The starting design is a nanobody of 120 residues, modelled against a largely helical face of the UPF0346 protein GCM10007140_07770 from Bacillaceae.

Target sequence: MSKSFYHFMMKHRVPGSKKLLEQLANNMYDDHDFPKQSYDYDEVSRYLEMNGSYLLSMSLFDEAWTLYESE

Starting design: QLQLVESGGGLVQAGGSLRLSCTASGFNYNMGWFRQGPGKEREFVASISRYRGRTYYADSVKGRFTISRDNAKNTLYLQMNSLKSEDTAVYYCAAGLGIAIPDLDIPIYWGKGTRVTVSS

Residues are numbered sequentially along each chain, without an antibody numbering scheme. Every structure here is predicted, and every reported effect rests on a computed assessment of the interface rather than a measurement.

The site is rich in acidic side chains. Around the binder's second loop, Arg50, Arg52 and Arg54 form salt bridges with the target's Glu69, Asp42, and Glu49 plus Asp62, respectively. Binder Tyr51 lies against target Tyr41 and Trp65, and binder Tyr56 hydrogen bonds to target Asp62. In the binder's third loop, the backbone of Ile99, Ala100 and Ile101 hydrogen bonds to target Glu63, while nearby side chains cover the target's Leu21, Leu60 and Leu67.

## Step 1: Arg54 to Ser and Gly98 to Ala

The sequence containing Arg54 to Ser and Gly98 to Ala is predicted to bind much more tightly than the start, and becomes the current lead. Ser54 gives up the arginine's salt bridges and hydrogen bonds and simply rests against target Met58 and Ser59. Ala98 packs against target Glu63, which glycine only grazed. Binder Arg52 picks up the bridge to target Glu49, and binder Pro102 meets target Leu20. The added methyl may fill a gap and steady the loop, but neither mutation is tested alone.

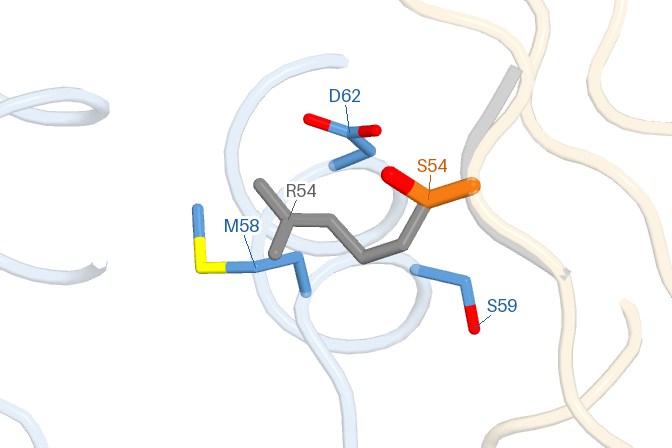
Arg54 to Ser near target Met58, Ser59 and Asp62, with the old binder laid onto the new pose, the old side chain gray, the new one orange and target residues blue. The close-ups each come from a single predicted structure, whose polar contacts are dashed; the text counts only contacts that most of the models share.

## Step 2: Arg52 to Asn and Ser54 to Met

Arg52 to Asn with Ser54 to Met makes a far worse binder in the prediction, and the lead stands. Arg52 had bridged target Asp42 and Glu49, while Ser54 touched target Met58 and Ser59. The variant cannot be placed reliably, so its contacts are unknown. Losing a positive charge beside two acids is a plausible cause.

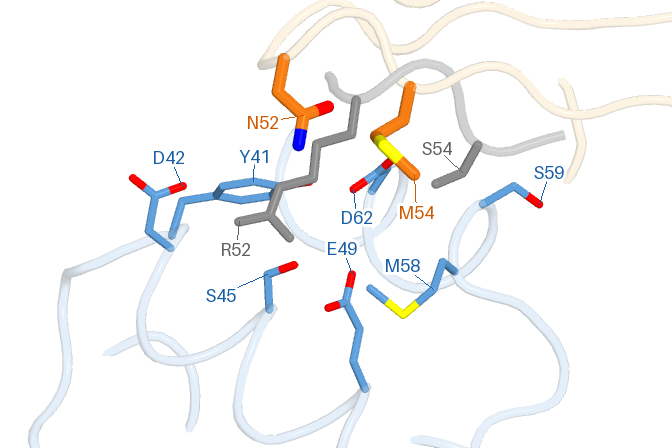
Arg52 to Asn and Ser54 to Met, with target Tyr41, Asp42, Glu49 and Met58.

## Step 3: Tyr51 to His and Ser54 to Arg

After Tyr51 to His and Ser54 to Arg, the predicted affinity is higher, and both are carried forward. His51 keeps the tyrosine's contacts with target Tyr41, Trp65 and Glu69 but no longer reaches Asp62. The restored Arg54 trades serine's packing for bonds to target Ser45 and Glu49, which binder Arg52 releases. Binder Tyr56 settles against target Met58 and Ser59. The smaller ring may leave its neighbors more room, though the two effects cannot be separated.

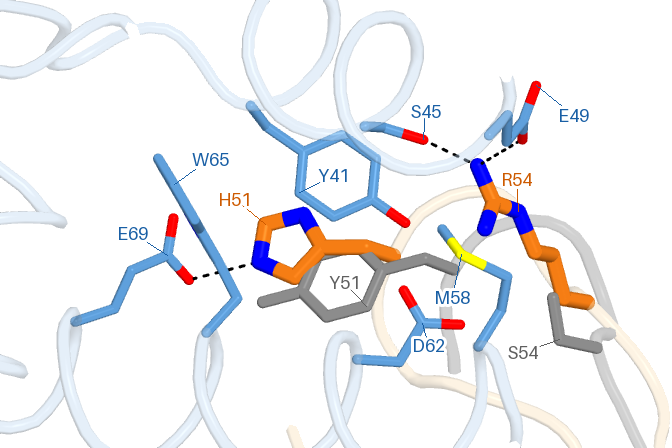
Tyr51 to His and Ser54 to Arg, with target Tyr41, Ser45, Glu49, Trp65 and Glu69.

## Step 4: Ala100 to Ser and Ile106 to Gly

Judged against the current lead, Ala100 to Ser with Ile106 to Gly diminishes predicted binding, and the pair is dropped. Ser100 adds a side-chain hydrogen bond to target Glu63 and keeps the backbone one. Gly106 loses the isoleucine's contact with target Leu67, although binder Leu104 now touches it. Lost nonpolar bulk or a floppier loop may outweigh the new bond.

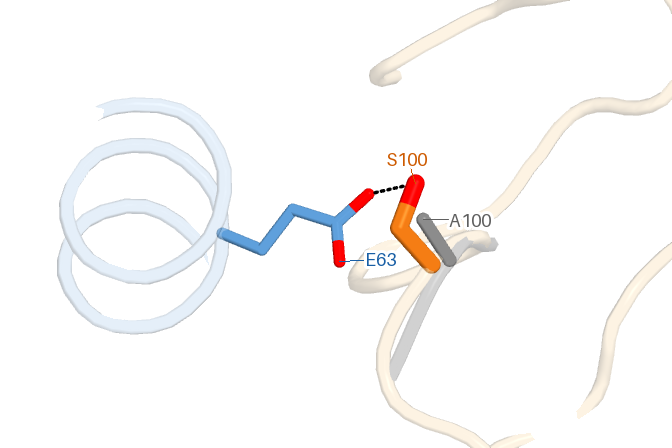
Ala100 to Ser beside target Glu63.

## Step 5: Arg52 to Tyr

Arg52 to Tyr on the binder sends predicted binding sharply down, and is not kept. Tyrosine still lies against target Tyr41, but the salt bridge to target Asp42 disappears. As this is the only mutation, it suggests that packing cannot substitute for the charge here.

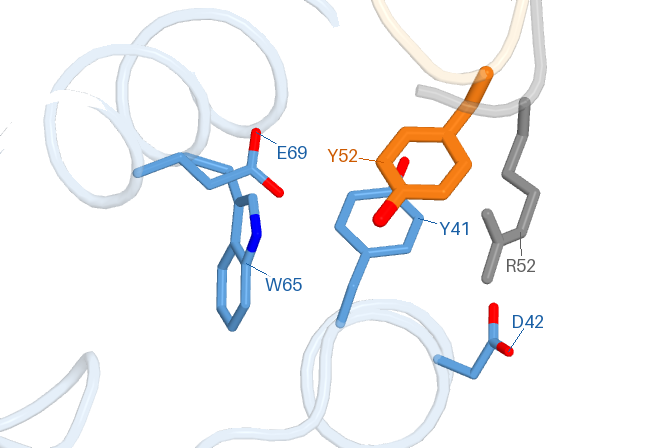
Arg52 to Tyr, with target Tyr41, Asp42, Trp65 and Glu69.

## Step 6: Ile101 to Thr

Ile101 to Thr is expected to benefit binding, and joins the current lead. Threonine preserves the contact with target Leu60 and the backbone hydrogen bond to target Glu63. Where isoleucine only pressed against that glutamate, the new hydroxyl hydrogen bonds to it. Binder Arg54 also gains contact with target Met58. A branched side chain with one methyl and one hydroxyl seems well matched to a spot between a leucine and an acid.

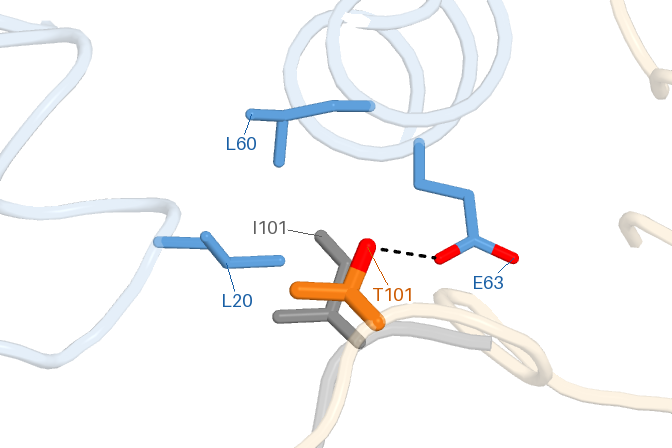
Ile101 to Thr, with target Leu20, Leu60 and Glu63.

## Step 7: Thr101 to Asn

The sequence containing Thr101 to Asn is modelled as binding much more loosely, so threonine stays. Asparagine keeps the contacts with target Leu60 and Glu63, adds a hydrogen bond to target Ser59 and touches target Leu20, which binder Pro102 leaves. These contacts do not explain so large a loss. Isoleucine and threonine both branch at the beta carbon, and that shape may help hold the loop.

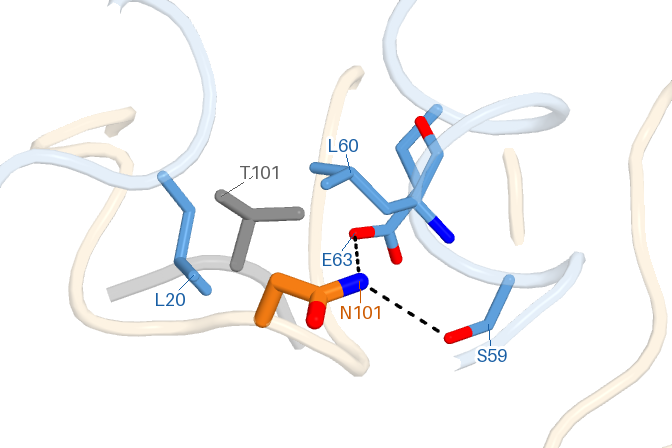
Thr101 to Asn, with target Leu20, Ser59, Leu60 and Glu63.

## Step 8: Arg54 to Lys and Pro102 to Met

Arg54 to Lys with Pro102 to Met gives a much poorer predicted binder, and neither is retained. In the current lead, Arg54 reaches target Tyr41, Ser45, Glu49, Met58 and Asp62. Lysine, without the broad guanidinium group, misses the last two. Met102 loses the proline's contact with target Leu20, and binder Tyr56 loses its bonds to the target backbone. Either mutation could be responsible.

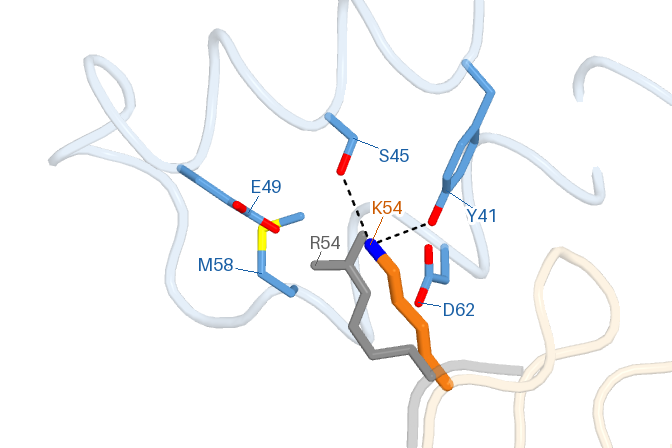
Arg54 to Lys, with target Tyr41, Ser45, Glu49, Met58 and Asp62.

## Step 9: Ser49 to Gly and Arg54 to Tyr

After Ser49 to Gly and Arg54 to Tyr, the computed affinity is far lower, leaving the lead unchanged. Gly49 scarcely reaches target Asp62, where serine had rested. Tyr54 hydrogen bonds to target Ser45 and Glu49 but cannot replace the arginine's salt bridges, and binder Tyr56 again lets go of the target backbone. A neutral ring between two acids may be part of the cost.

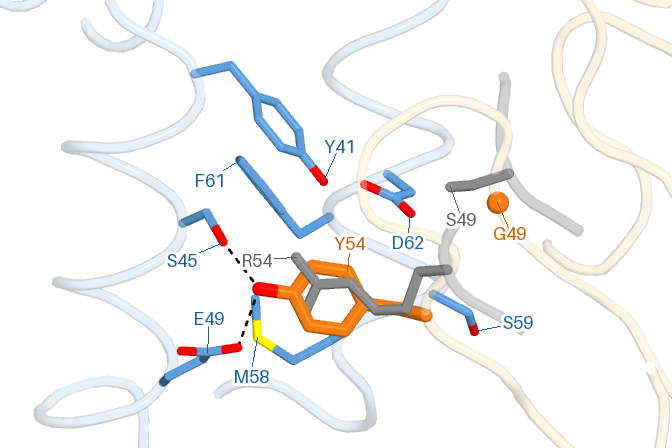
Arg54 to Tyr and Ser49 to Gly, with target Ser45, Glu49, Met58 and Asp62.

## Step 10: Asn30 to Tyr and Ala98 to Asn

Compared with the current lead, Asn30 to Tyr with Ala98 to Asn greatly weakens predicted binding, and both are discarded. Asn30 had hydrogen bonded to target Thr66, and Ala98 had sat against target Glu63. No dependable arrangement emerges for the variant. Both replacements are larger, so crowding is possible, but there are no contacts to confirm it.

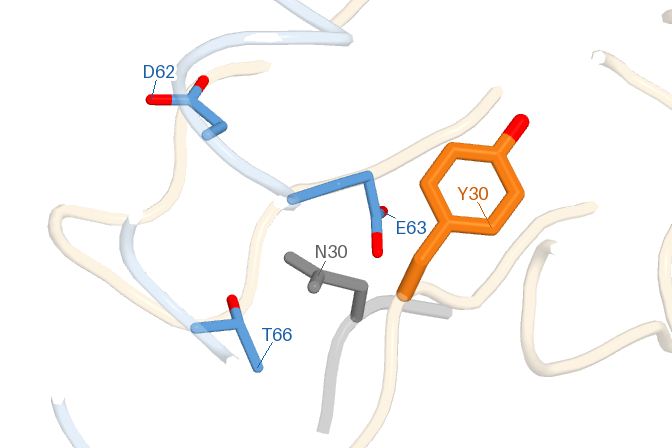
Asn30 to Tyr, with target Asp62, Glu63 and Thr66.

## Step 11: Leu97 to Glu

With Leu97 to Glu on the binder, predicted binding is down, and leucine stays. Leucine spans target Thr66, Leu67 and Ser70. Glutamate still touches Thr66 and hydrogen bonds to Ser70, but leaves Leu67. The new bond probably does not repay the lost hydrophobic contact and the added negative charge near an acidic surface.

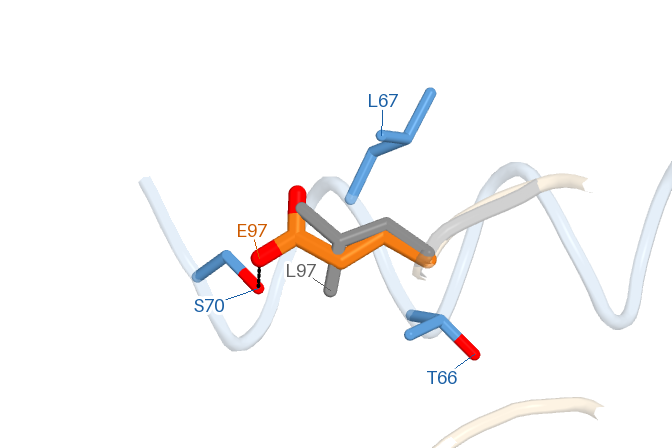
Leu97 to Glu, with target Thr66, Leu67 and Ser70.

## Step 12: Ala98 to Ile and Leu104 to Pro

Ala98 to Ile with Leu104 to Pro is expected to be strongly detrimental to binding, and is set aside. Ile98 meets target Glu63 as alanine did. Pro104 abandons the leucine's contact with target Leu21 and only brushes Lys19. The binder's Leu97, Pro102 and Asp103 each lose a contact, while its Thr101 reaches target Leu20 and its Asp105 bridges to target Lys19. This pattern suggests a reshaped loop, which either mutation could cause.

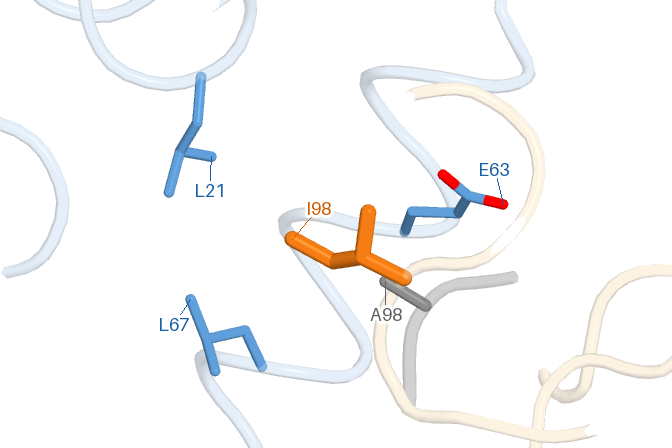
Ala98 to Ile, with target Leu21, Glu63 and Leu67.

## Step 13: Ser49 to Thr and Tyr56 to Phe

The sequence containing Ser49 to Thr and Tyr56 to Phe is predicted to bind far more loosely, and is not adopted. Thr49 adds a hydrogen bond to target Asp62 and contact with target Ser59. Phe56, however, loses the tyrosine's hydrogen bonds to target Asp62 and to the backbone of Met58 and Ser59, and hardly meets the surface. The missing hydroxyl is the likelier cause, though it is not isolated.

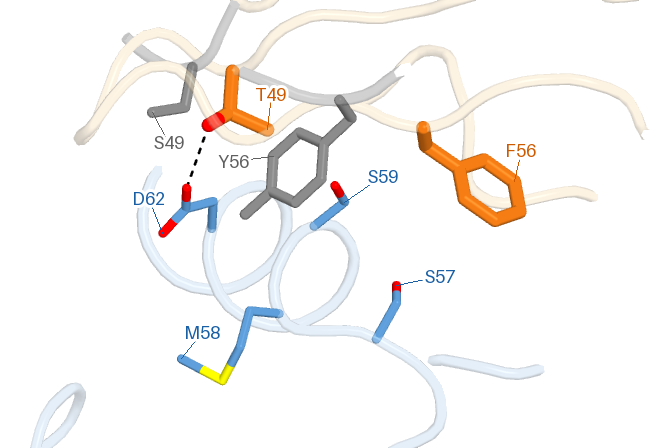
Tyr56 to Phe and Ser49 to Thr, with target Ser57, Met58, Ser59 and Asp62.

## Step 14: Arg52 to Gly

Arg52 to Gly yields a far worse binder in the model, so arginine remains. Glycine removes the side chain that lay on target Tyr41 and paired with target Asp42, and the variant's position on the target is uncertain. The result agrees with the other replacements here, all of which remove the positive charge.

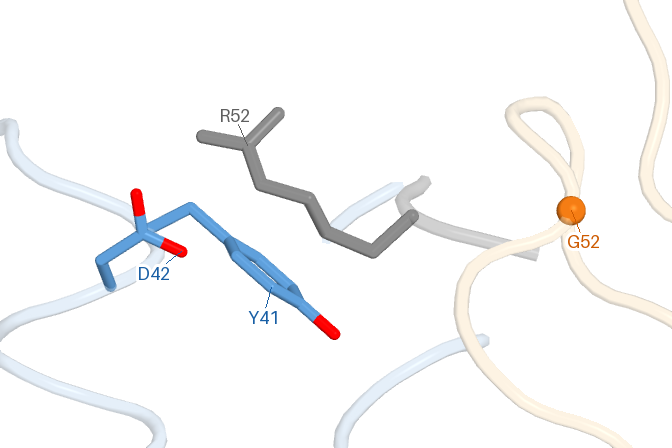
Arg52 to Gly near target Tyr41 and Asp42, with the variant laid onto the earlier design's pose.

## Step 15: His51 to Glu and Arg54 to His

After His51 to Glu and Arg54 to His, the predicted affinity is lower, and the lead holds. Glu51 loses the ring's contacts with target Tyr41 and Trp65, and brings a negative charge close to target Glu69 where there was a hydrogen bond. His54 hydrogen bonds to target Tyr41 and Asp62 but forms no salt bridge. Both mutations plausibly worsen the charge match.

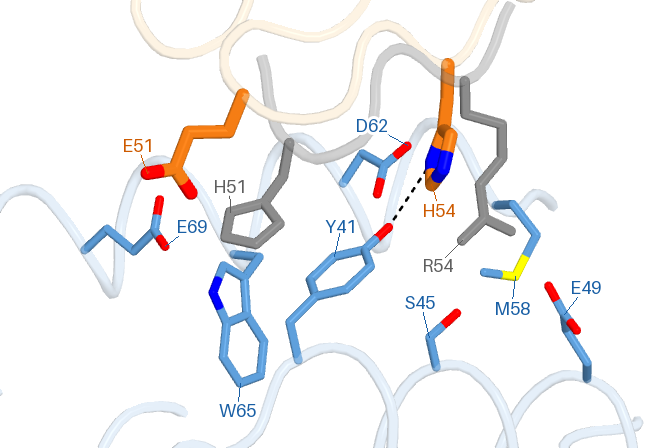
Arg54 to His and His51 to Glu, with target Tyr41, Glu49, Asp62, Trp65 and Glu69.

## Step 16: Tyr56 to Leu

Judged against the current lead, Tyr56 to Leu greatly diminishes modelled binding, and tyrosine is kept. Leucine touches target Ser59 but loses Met58 and all of the tyrosine's hydrogen bonds. A new bond from binder Ser49 to target Asp62 evidently does not compensate. Together with the phenylalanine variant, this suggests that hydrophobic bulk alone is not enough here.

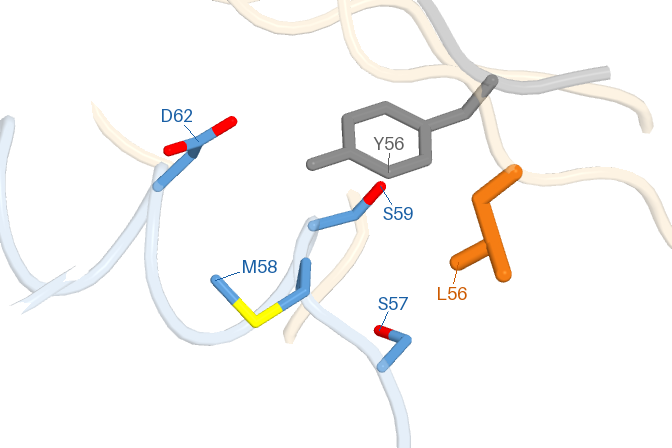
Tyr56 to Leu, with target Ser57, Met58, Ser59 and Asp62.

## Step 17: Ser49 to Arg and Leu97 to Tyr

Ser49 to Arg and Leu97 to Tyr on the binder take predicted binding far below the current lead, and neither is kept. Ser49 had rested on target Asp62, and Leu97 on target Thr66, Leu67 and Ser70. The modelled complex is too uncertain to assign new contacts. One or both larger side chains may simply not fit.

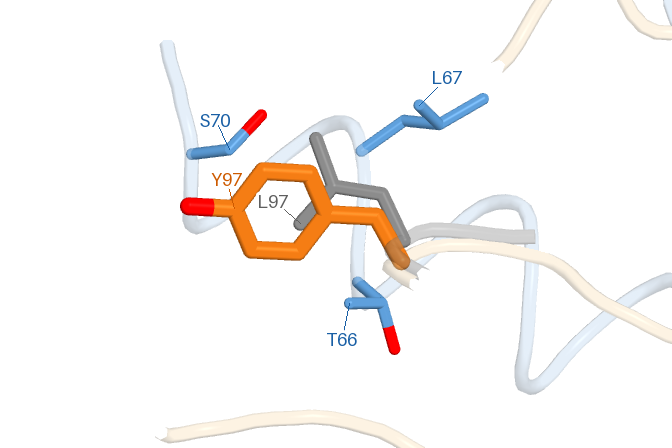
Leu97 to Tyr, with target Thr66, Leu67 and Ser70.

## The resulting design

The best design is the lead from step 6, predicted to bind far better than the start. It carries Tyr51 to His, Gly98 to Ala and Ile101 to Thr, with position 54 back at its original arginine.

Final sequence: QLQLVESGGGLVQAGGSLRLSCTASGFNYNMGWFRQGPGKEREFVASISRHRGRTYYADSVKGRFTISRDNAKNTLYLQMNSLKSEDTAVYYCAAGLAIATPDLDIPIYWGKGTRVTVSS

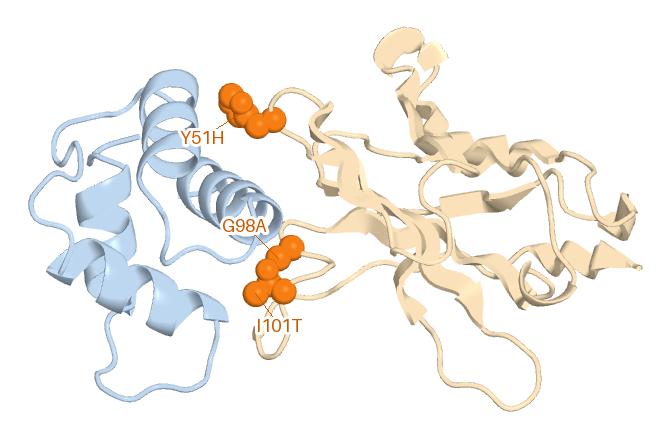
The whole final complex, with the target pale blue, the binder pale orange and the side chains that differ from the start as orange spheres.

## What this target wants

Around the binder's second loop, the predictions favor positive charge and well-placed hydrogen bonds. Single mutations give the clearest support to Arg52, which pairs with target Asp42, and Tyr56, which bonds to target Asp62 and the nearby backbone. Binder His51 suits the patch formed by target Tyr41, Trp65 and Glu69. Binder Arg54 bridges target Glu49 and Asp62, but its case is less certain, since it is never changed alone and one improved design has serine there.

In the third loop, the predictions favor a backbone that hydrogen bonds to target Glu63, with compact side chains beside it. Threonine is preferred at binder position 101, where it serves both target Leu60 and Glu63. Alanine appears to suit position 98, on the evidence of paired mutations only. The binder's nonpolar Leu97, Pro102, Leu104 and Ile106 cover target Leu20, Leu21 and Leu67 and look worth keeping, though only Leu97 is tested alone.

The predictions argue against removing the binder's charge at 52 or its tyrosine at 56, and against an acid at 97. More tentatively, they disfavor an acid at 51 and bulky residues at 30, 49 or 98. An extra hydrogen bond is not enough reason to accept a mutation, because several variants gain one and are still predicted to bind more weakly.